Scientist: A proline stands out at this site, where a short loop runs into a strand. The target is a pyridoxamine 5'-phosphate oxidase family protein from Lentzea.

Target sequence: MPLTREECLGLLRSVRVGRIIFTQHALPAVRPVPYRVDDGALIVRLPDDVPVYAAHDTVVAFEADDVSQDVACSWTVTVVGHAVEHPDPDQPGRWLLIPVEMVSGRRILEPCTYSE

Starting minibinder: MKSIKEKFLEEVLKTLKIAKKNWKNYSKEERETARQALSSIIEVLEALGVDYDFGSDPPISSSKVFPDLN

In silico complex, binder last:
């Protein structure tokens, strides 16, 4: 059964690290990043070695999954959105706001009831 | 104004074209990073229901998304 947008957002709130996929000009990259969900958007911290132009004002993808729990109940959620620098720069590090403009999620094993 | 899906597809195609042209100039680490990113990009396209045929233009299939490792 496909996951709804609300289910995807709920799952995204249950973990704190995902992967940003940016497709900037010369080199595609996937990097693990800490994040949080804020009112239908992701607030993602860029790695220190990612240039600002890699993600600001660009379309990026983001994936999160739950690999720290029972693998049989694992899920993946994919987000695509037009990322911009976080408007409040007084947080440490560089942050992106990624509106959840497109989202898709699925569970690995639908009848997941592993209770051992 | 282009949709987010169209913009993402455009960025992907630009990136794949550049990566294919520059593959020999990438370091070993850059190649591995690009390979992982390209794999994730394909998963993203599938997750979004984007049925794009990479086998014609640009000529990127799943085998061509993972260029020769030699």
């Amino acid at each position: 059964m496909p996951l709804t947008r609300e289910e995807c957002l709920g799952l995204l709130r249950s973990v704190r690290v995902g992967r940003i996929i940016f497709t900037q000009h010369a080199l595609p990259a996937v990097r693990p990043v800490p994040y949080r969900v804020d009112d239908g958007a992701l607030i993602v911290r860029l790695p220190d070695d990612v240039p600002v132009y890699a993600a600001h004002d660009t379309v990026v993808a983001f994936e999160a999954d739950d690999v720290s729990q029972d693998v049989a109940c694992s899920w993946t959620v994919t987000v695509v959105g037009h990322a911009v620098e976080h408007p409040d720069p007084d947080q440490p590090g560089r942050w992106l706001l990624i509106p959840v403009e497109m989202v898709s999620g699925r569970r690995i094993l639908e009848p997941c009831t592993y209770s051992e | 104004m282009k949709s987010i899906k169209e913009k993402f597809l455009e960025e992907v195609l630009k990136t794949l074209k550049i990566a294919k042209k520059n593959w020999k100039n990438y370091s070993k680490e850059e190649r591995e990073t690009a390979r992982q990113a390209l794999s994730s990009i394909i998963e993203v396209l599938e997750a979004l229901g984007v049925d794009y045929d990479f086998g014609s233009d640009p000529p990127i299939s799943s085998s061509k998304v993972f260029p020769d490792l030699n």

How do they meet?

Colleague: Two binder helices lie across the target's strands and flank that proline, Pro28. Every structure and outcome here is predicted, not measured.

Scientist: The first round puts aspartate in place of binder Thr33, which touches target Ala29.

Colleague: Predicted affinity is higher, so this becomes the running best. Asp33 has no lasting contact, but binder Thr15 reaches target Leu27 and binder Phe66 reaches Pro28. The benefit may be indirect.

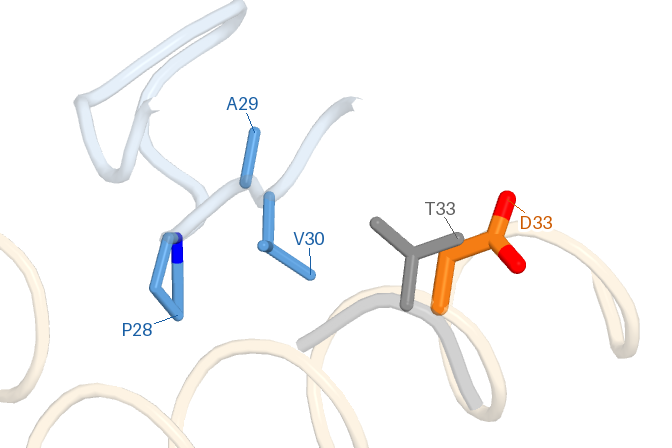
Aspartate in place of Thr33 near target Pro28, Ala29 and Val30, with old side chains gray, new ones orange and target residues blue throughout the close-ups. These views use one predicted model apiece and draw its polar contacts as dashes; only those that persist from model to model count as bonds in the text.

Scientist: What about glutamine in place of Leu16 and phenylalanine in place of Ile18? The originals graze target Pro28 and Ala26, respectively.

Colleague: That is a large predicted loss. Phe18 rests on Ala26, but Gln16 and binder Phe66 are off Pro28. Either edit could be responsible.

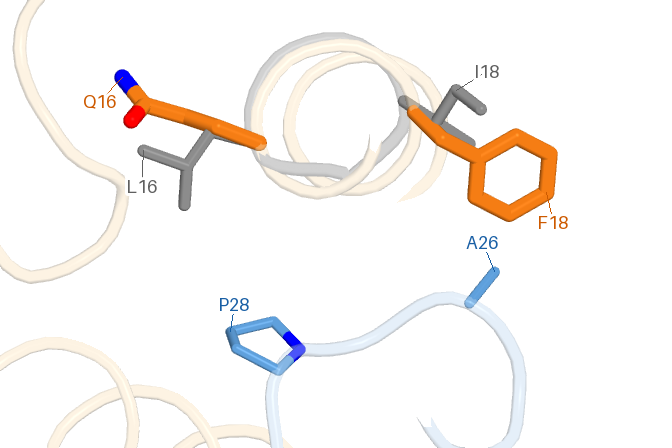
Phenylalanine in place of Ile18 and glutamine in place of Leu16, with target Ala26 and Pro28.

Scientist: And tyrosine in place of Thr15, which sits against target Thr23, Leu27 and Pro28?

Colleague: It is expected to reduce affinity sharply. Tyr15 keeps only Thr23, while binder Ala34 leaves Pro28 and binder Ala37 leaves target Ala29 and Val30. The ring probably pushes the second helix away.

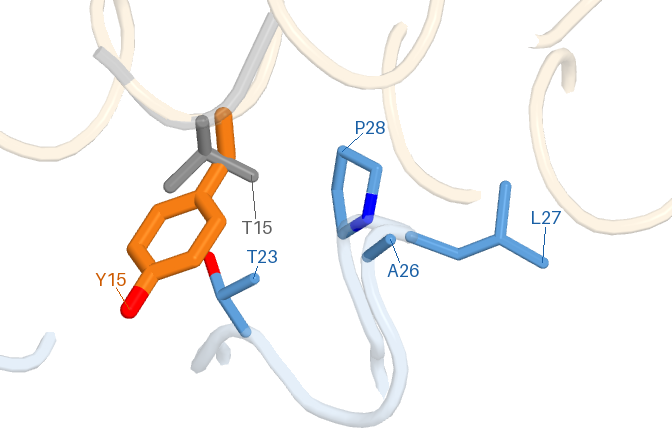
Tyrosine in place of Thr15, with target Thr23, Ala26, Leu27 and Pro28.

Scientist: Serine in place of Leu48? The leucine covers target Val80 and Met102.

Colleague: That is computed to be unfavorable. Serine only brushes them, and binder Ile4 loses Met102. A small polar group likely leaves this greasy patch underfilled.

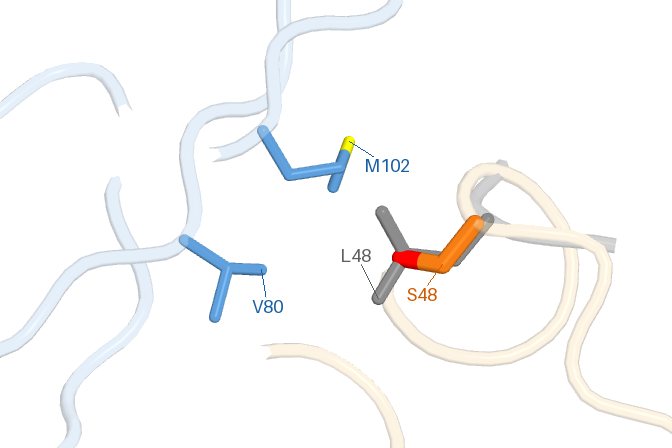
Serine in place of Leu48, with target Val80 and Met102.

Scientist: Next come leucine in place of Ile4, serine in place of Lys7 and methionine in place of Phe66. On the target, Ile4 meets Val59, Val80, Gly81, Glu101 and Met102; Lys7 meets Val59, and Phe66 meets Pro28.

Colleague: This design is less likely to bind, by the model. Leu4 keeps the same partners, but Ser7 hardly reaches Val59 and Met66 leaves Pro28. Thinner nonpolar packing may be the cost.

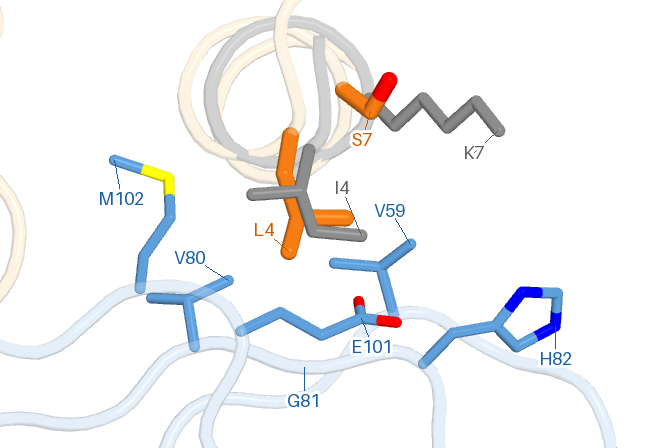
Leucine in place of Ile4 and serine in place of Lys7, near target Val59, Val80 and Met102.

Scientist: Take leucine in place of both Ala34 and Ala47, with threonine in place of Phe66. Ala34 and Phe66 contact Pro28; Ala47 touches target Thr78 and makes a backbone hydrogen bond to target Ser104.

Colleague: Predicted affinity is far lower, and no reliable complex emerges. Crowding where the alanines sat is plausible, but so is losing the ring.

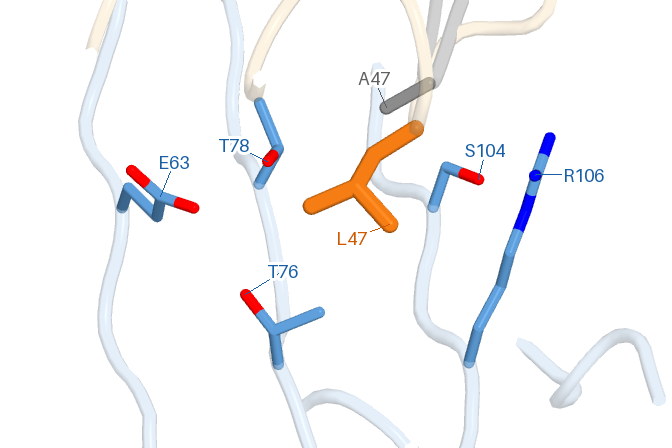
Leucine in place of Ala47, near target Thr78, Ser104 and Arg106.

Scientist: How about isoleucine in place of both Phe8 and Ala34, plus leucine in place of Glu30? Phe8 spans target Val59, Val60, Ala61 and Val80, Ala34 meets Pro28, and Glu30 skims target Leu27.

Colleague: The set is computed to be strongly unfavorable, with the binder's placement uncertain. Isoleucine may cover the strands less well than a flat ring, though no edit is isolated.

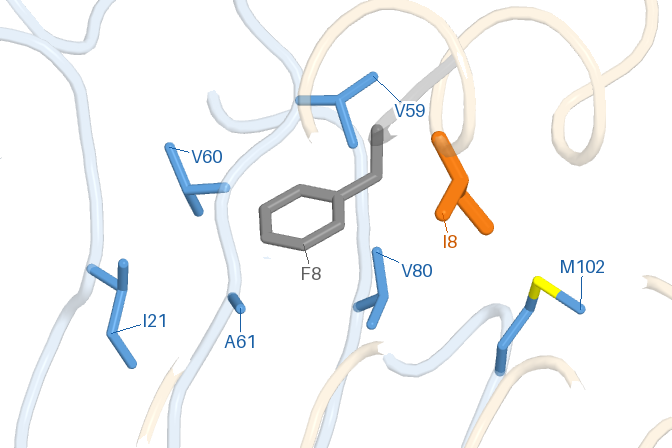
Isoleucine in place of Phe8, near target Val59, Val60, Ala61 and Val80.

Scientist: Histidine in place of Val44, which nestles against target Ala61, Glu63 and Thr78?

Colleague: The binder is much less likely to bind, by the model, and finds no dependable position. A larger, polar ring probably fits this spot poorly.

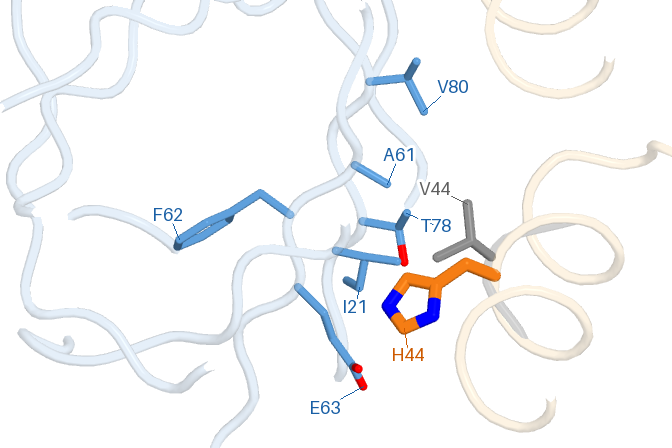
Histidine in place of Val44, near target Ala61, Glu63 and Thr78.

Scientist: Now glutamate in place of Ile18, leucine in place of Val44 and phenylalanine in place of Leu48. Ile18 grazes target Ala26, Val44 has the partners just named, and Leu48 covers target Val80 and Met102.

Colleague: A steep predicted loss follows, again without a trustworthy arrangement. Enlarging Val44 is a suspect, given the histidine result, but the other edits may contribute.

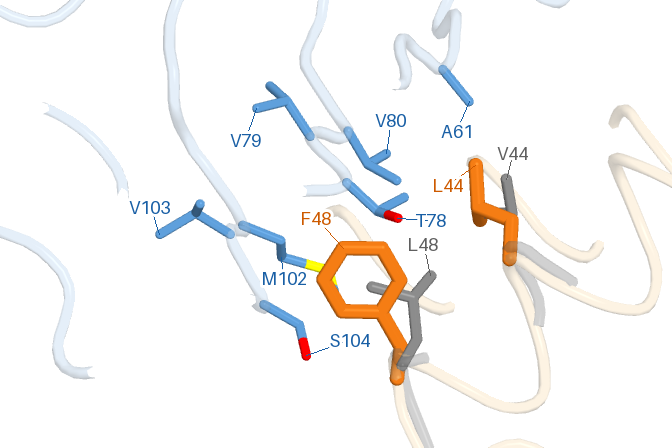
Leucine in place of Val44 and phenylalanine in place of Leu48, near target Ala61, Thr78, Val80 and Met102.

Scientist: Consider valine in place of Ile18, and leucine in place of both Ala34 and Ile41. The originals respectively skim target Ala26, touch Pro28 and touch target Ile21.

Colleague: They are expected to reduce affinity. Val18 and Leu34 reach target Leu27, and Leu41 adds Pro28. However, binder Ile4, Phe8 and Thr15 lose target Val80, Val60 and Thr23, respectively. Extra bulk near the proline may displace the first helix.

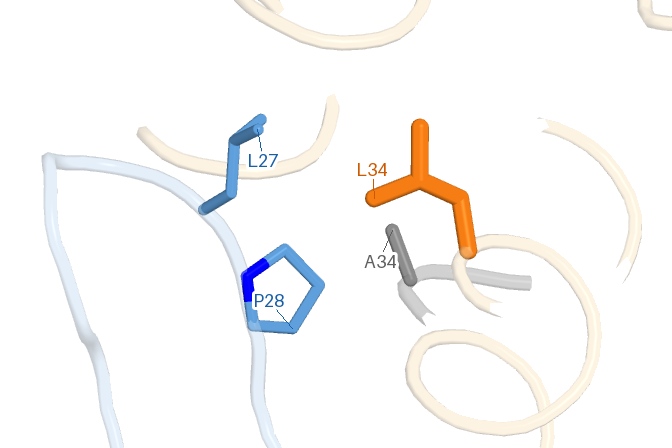
Leucine in place of Ala34, with target Leu27 and Pro28.

Scientist: What of tyrosine in place of both Phe8 and Phe66, with leucine in place of Val44? On the target, Phe8 covers Val59 through Ala61 and Val80, Phe66 meets Pro28, and Val44 meets Ala61, Glu63 and Thr78.

Colleague: Predicted affinity is much lower. Tyr8 loses Val60, Leu44 trades Ala61 and Glu63 for Val80, and Tyr66 moves to target Val67 and Ile108. Position 44 again looks sensitive to size, although the tyrosines confound that reading.

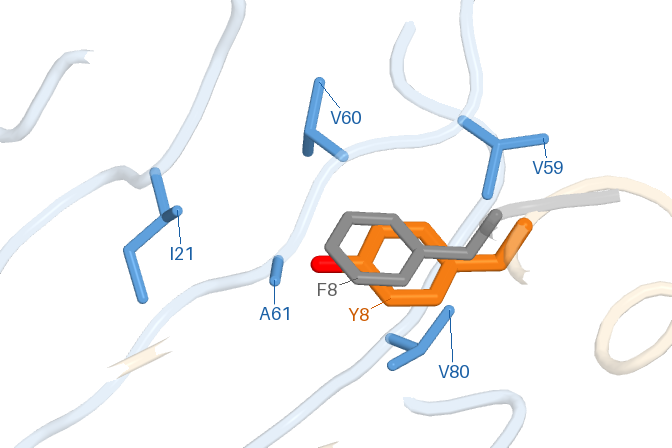
Tyrosine in place of Phe8, near target Val59, Val60, Ala61 and Val80.

Scientist: Then there is methionine in place of both Lys5 and Ala37, with arginine in place of Lys7. Lys5 touches target Met102, Lys7 target Val59, and Ala37 the target's Pro28 through Val30.

Colleague: Together they are computed to be highly unfavorable, even though binder Asp33 gains a salt bridge to target Arg31. Met5 and Arg7 keep their partners. Met37 swings toward target Ile21 and Phe22, while binder Ile41 loses Ile21, so the longer side chain may be displacing its neighbor.

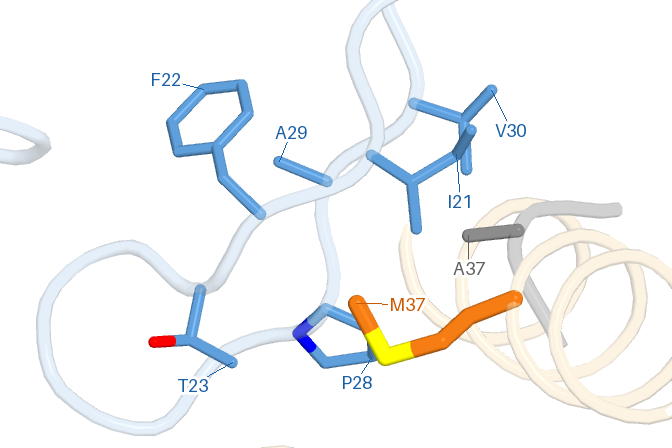
Methionine in place of Ala37, near target Ile21, Phe22 and Pro28.

Scientist: Threonine in place of Ser3 and glutamine in place of Glu11? Neither original holds a stable target contact.

Colleague: The pair is expected to enhance affinity and joins the running best. Gln11 lies against target Val59 and hydrogen-bonds to its backbone, and binder Tyr26 bonds to the backbone of target His25. Thr3 stays unengaged. Glutamine's amide can donate a hydrogen bond where charged glutamate cannot, which may explain the result, though the edits come together.

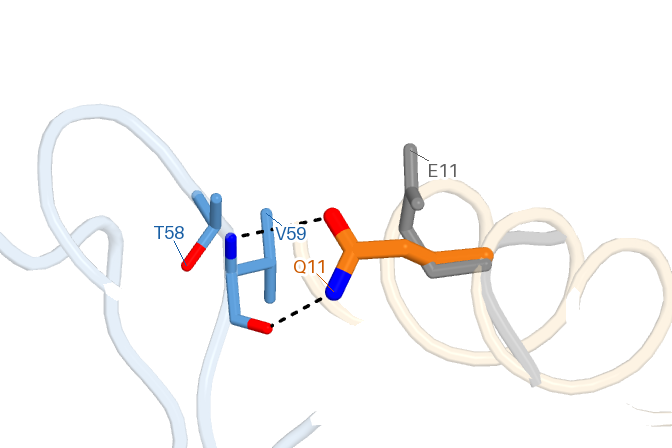
Glutamine in place of Glu11, with target Thr58 and Val59.

Scientist: What does phenylalanine in place of Leu48 do alone? The leucine still covers target Val80 and Met102.

Colleague: Predicted affinity is about the same, so the running best stands. The ring additionally reaches target Thr78, Val103 and Ser104, while binder Val44 loses target Glu63. There seems to be room, but wider contact brings no clear benefit.

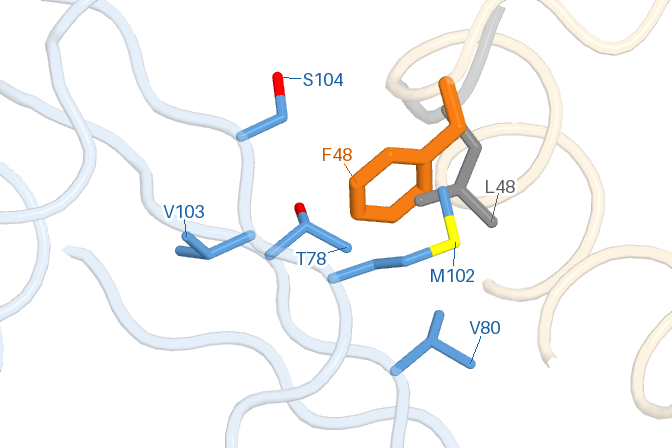
Phenylalanine in place of Leu48, with target Thr78, Val80, Met102, Val103 and Ser104.

Scientist: Suppose that edit comes with valine in place of Leu16 and aspartate in place of Glu46. Leu48 has the same partners, Leu16 now rests on Pro28, and Glu46 has no regular contact.

Colleague: This is a predicted gain, and all three enter the running best. Phe48 spreads as before, Val16 and Asp46 have no settled partner, and the hydrogen bonds from binder Thr15 and Tyr26 to target Thr23 and His25 disappear. Since Phe48 alone is neutral, the companions probably matter, but the contacts don't show how.

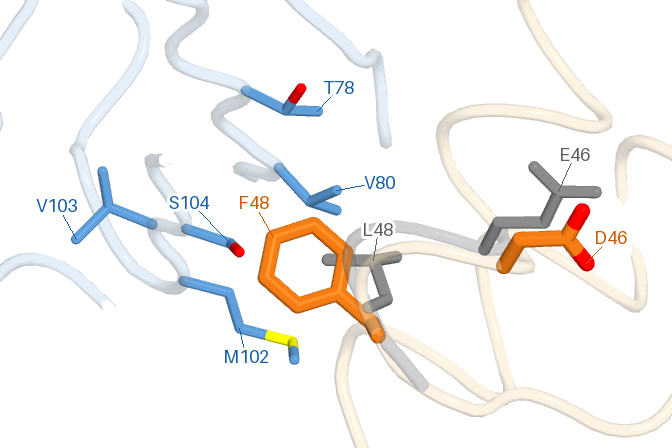
Phenylalanine in place of Leu48 and aspartate in place of Glu46, near target Thr78, Val80 and Met102.

Scientist: And glutamate in place of Leu13 with leucine in place of Ile60? Neither original consistently touches the target.

Colleague: The result is far less likely to bind, by the model. The new residues stay unengaged too, and contacts shift elsewhere: binder Phe8 loses target Val60, and binder Phe66 loses Pro28. The edits may disturb the binder's own packing.

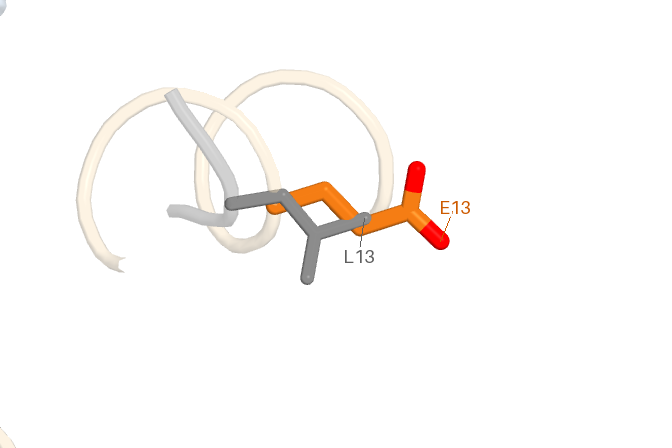
Glutamate in place of Leu13, with no target residue close enough to draw.

Scientist: Which design is best overall?

Colleague: The one carrying Thr3, Gln11, Val16, Asp33, Asp46 and Phe48. Its predicted affinity is far higher than the starting design's, and its interface is modelled with confidence.

Final sequence: MKTIKEKFLEQVLKTVKIAKKNWKNYSKEEREDARQALSSIIEVLDAFGVDYDFGSDPPISSSKVFPDLN

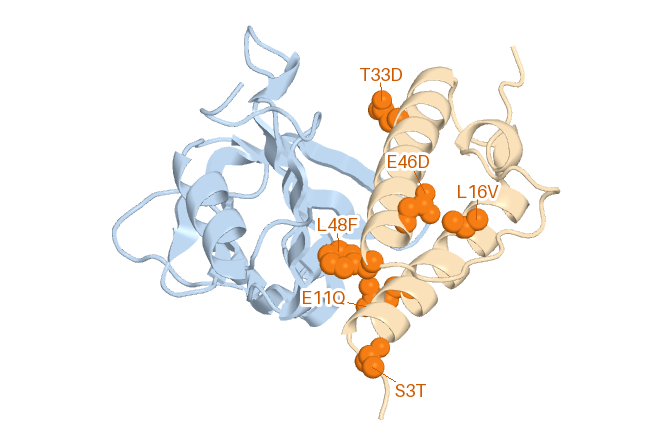
The whole final complex, with the target pale blue, the binder pale orange and side chains that differ from the start as orange spheres.

Scientist: So what does this target want?

Colleague: The predictions favor nonpolar cover over the target strands around Val59, Val80 and Met102, supplied by binder Ile4, Phe8 and leucine or phenylalanine at 48. They also favor designs with Gln11 bonding to the Val59 backbone. Around target Pro28, they favor compact binder residues, Thr15, Ala34 and Ala37, with the Phe66 ring alongside. Binder Ile41 covers target Ile21, and compact Val44 suits target Ala61 and Thr78.

The clearest things to avoid are tyrosine at binder position 15, histidine at 44 and serine at 48. Bulk at 34 and 37, and replacing Phe8 or Phe66, also look risky, though that evidence comes only from combined edits. Even positions away from the target can shift the prediction substantially.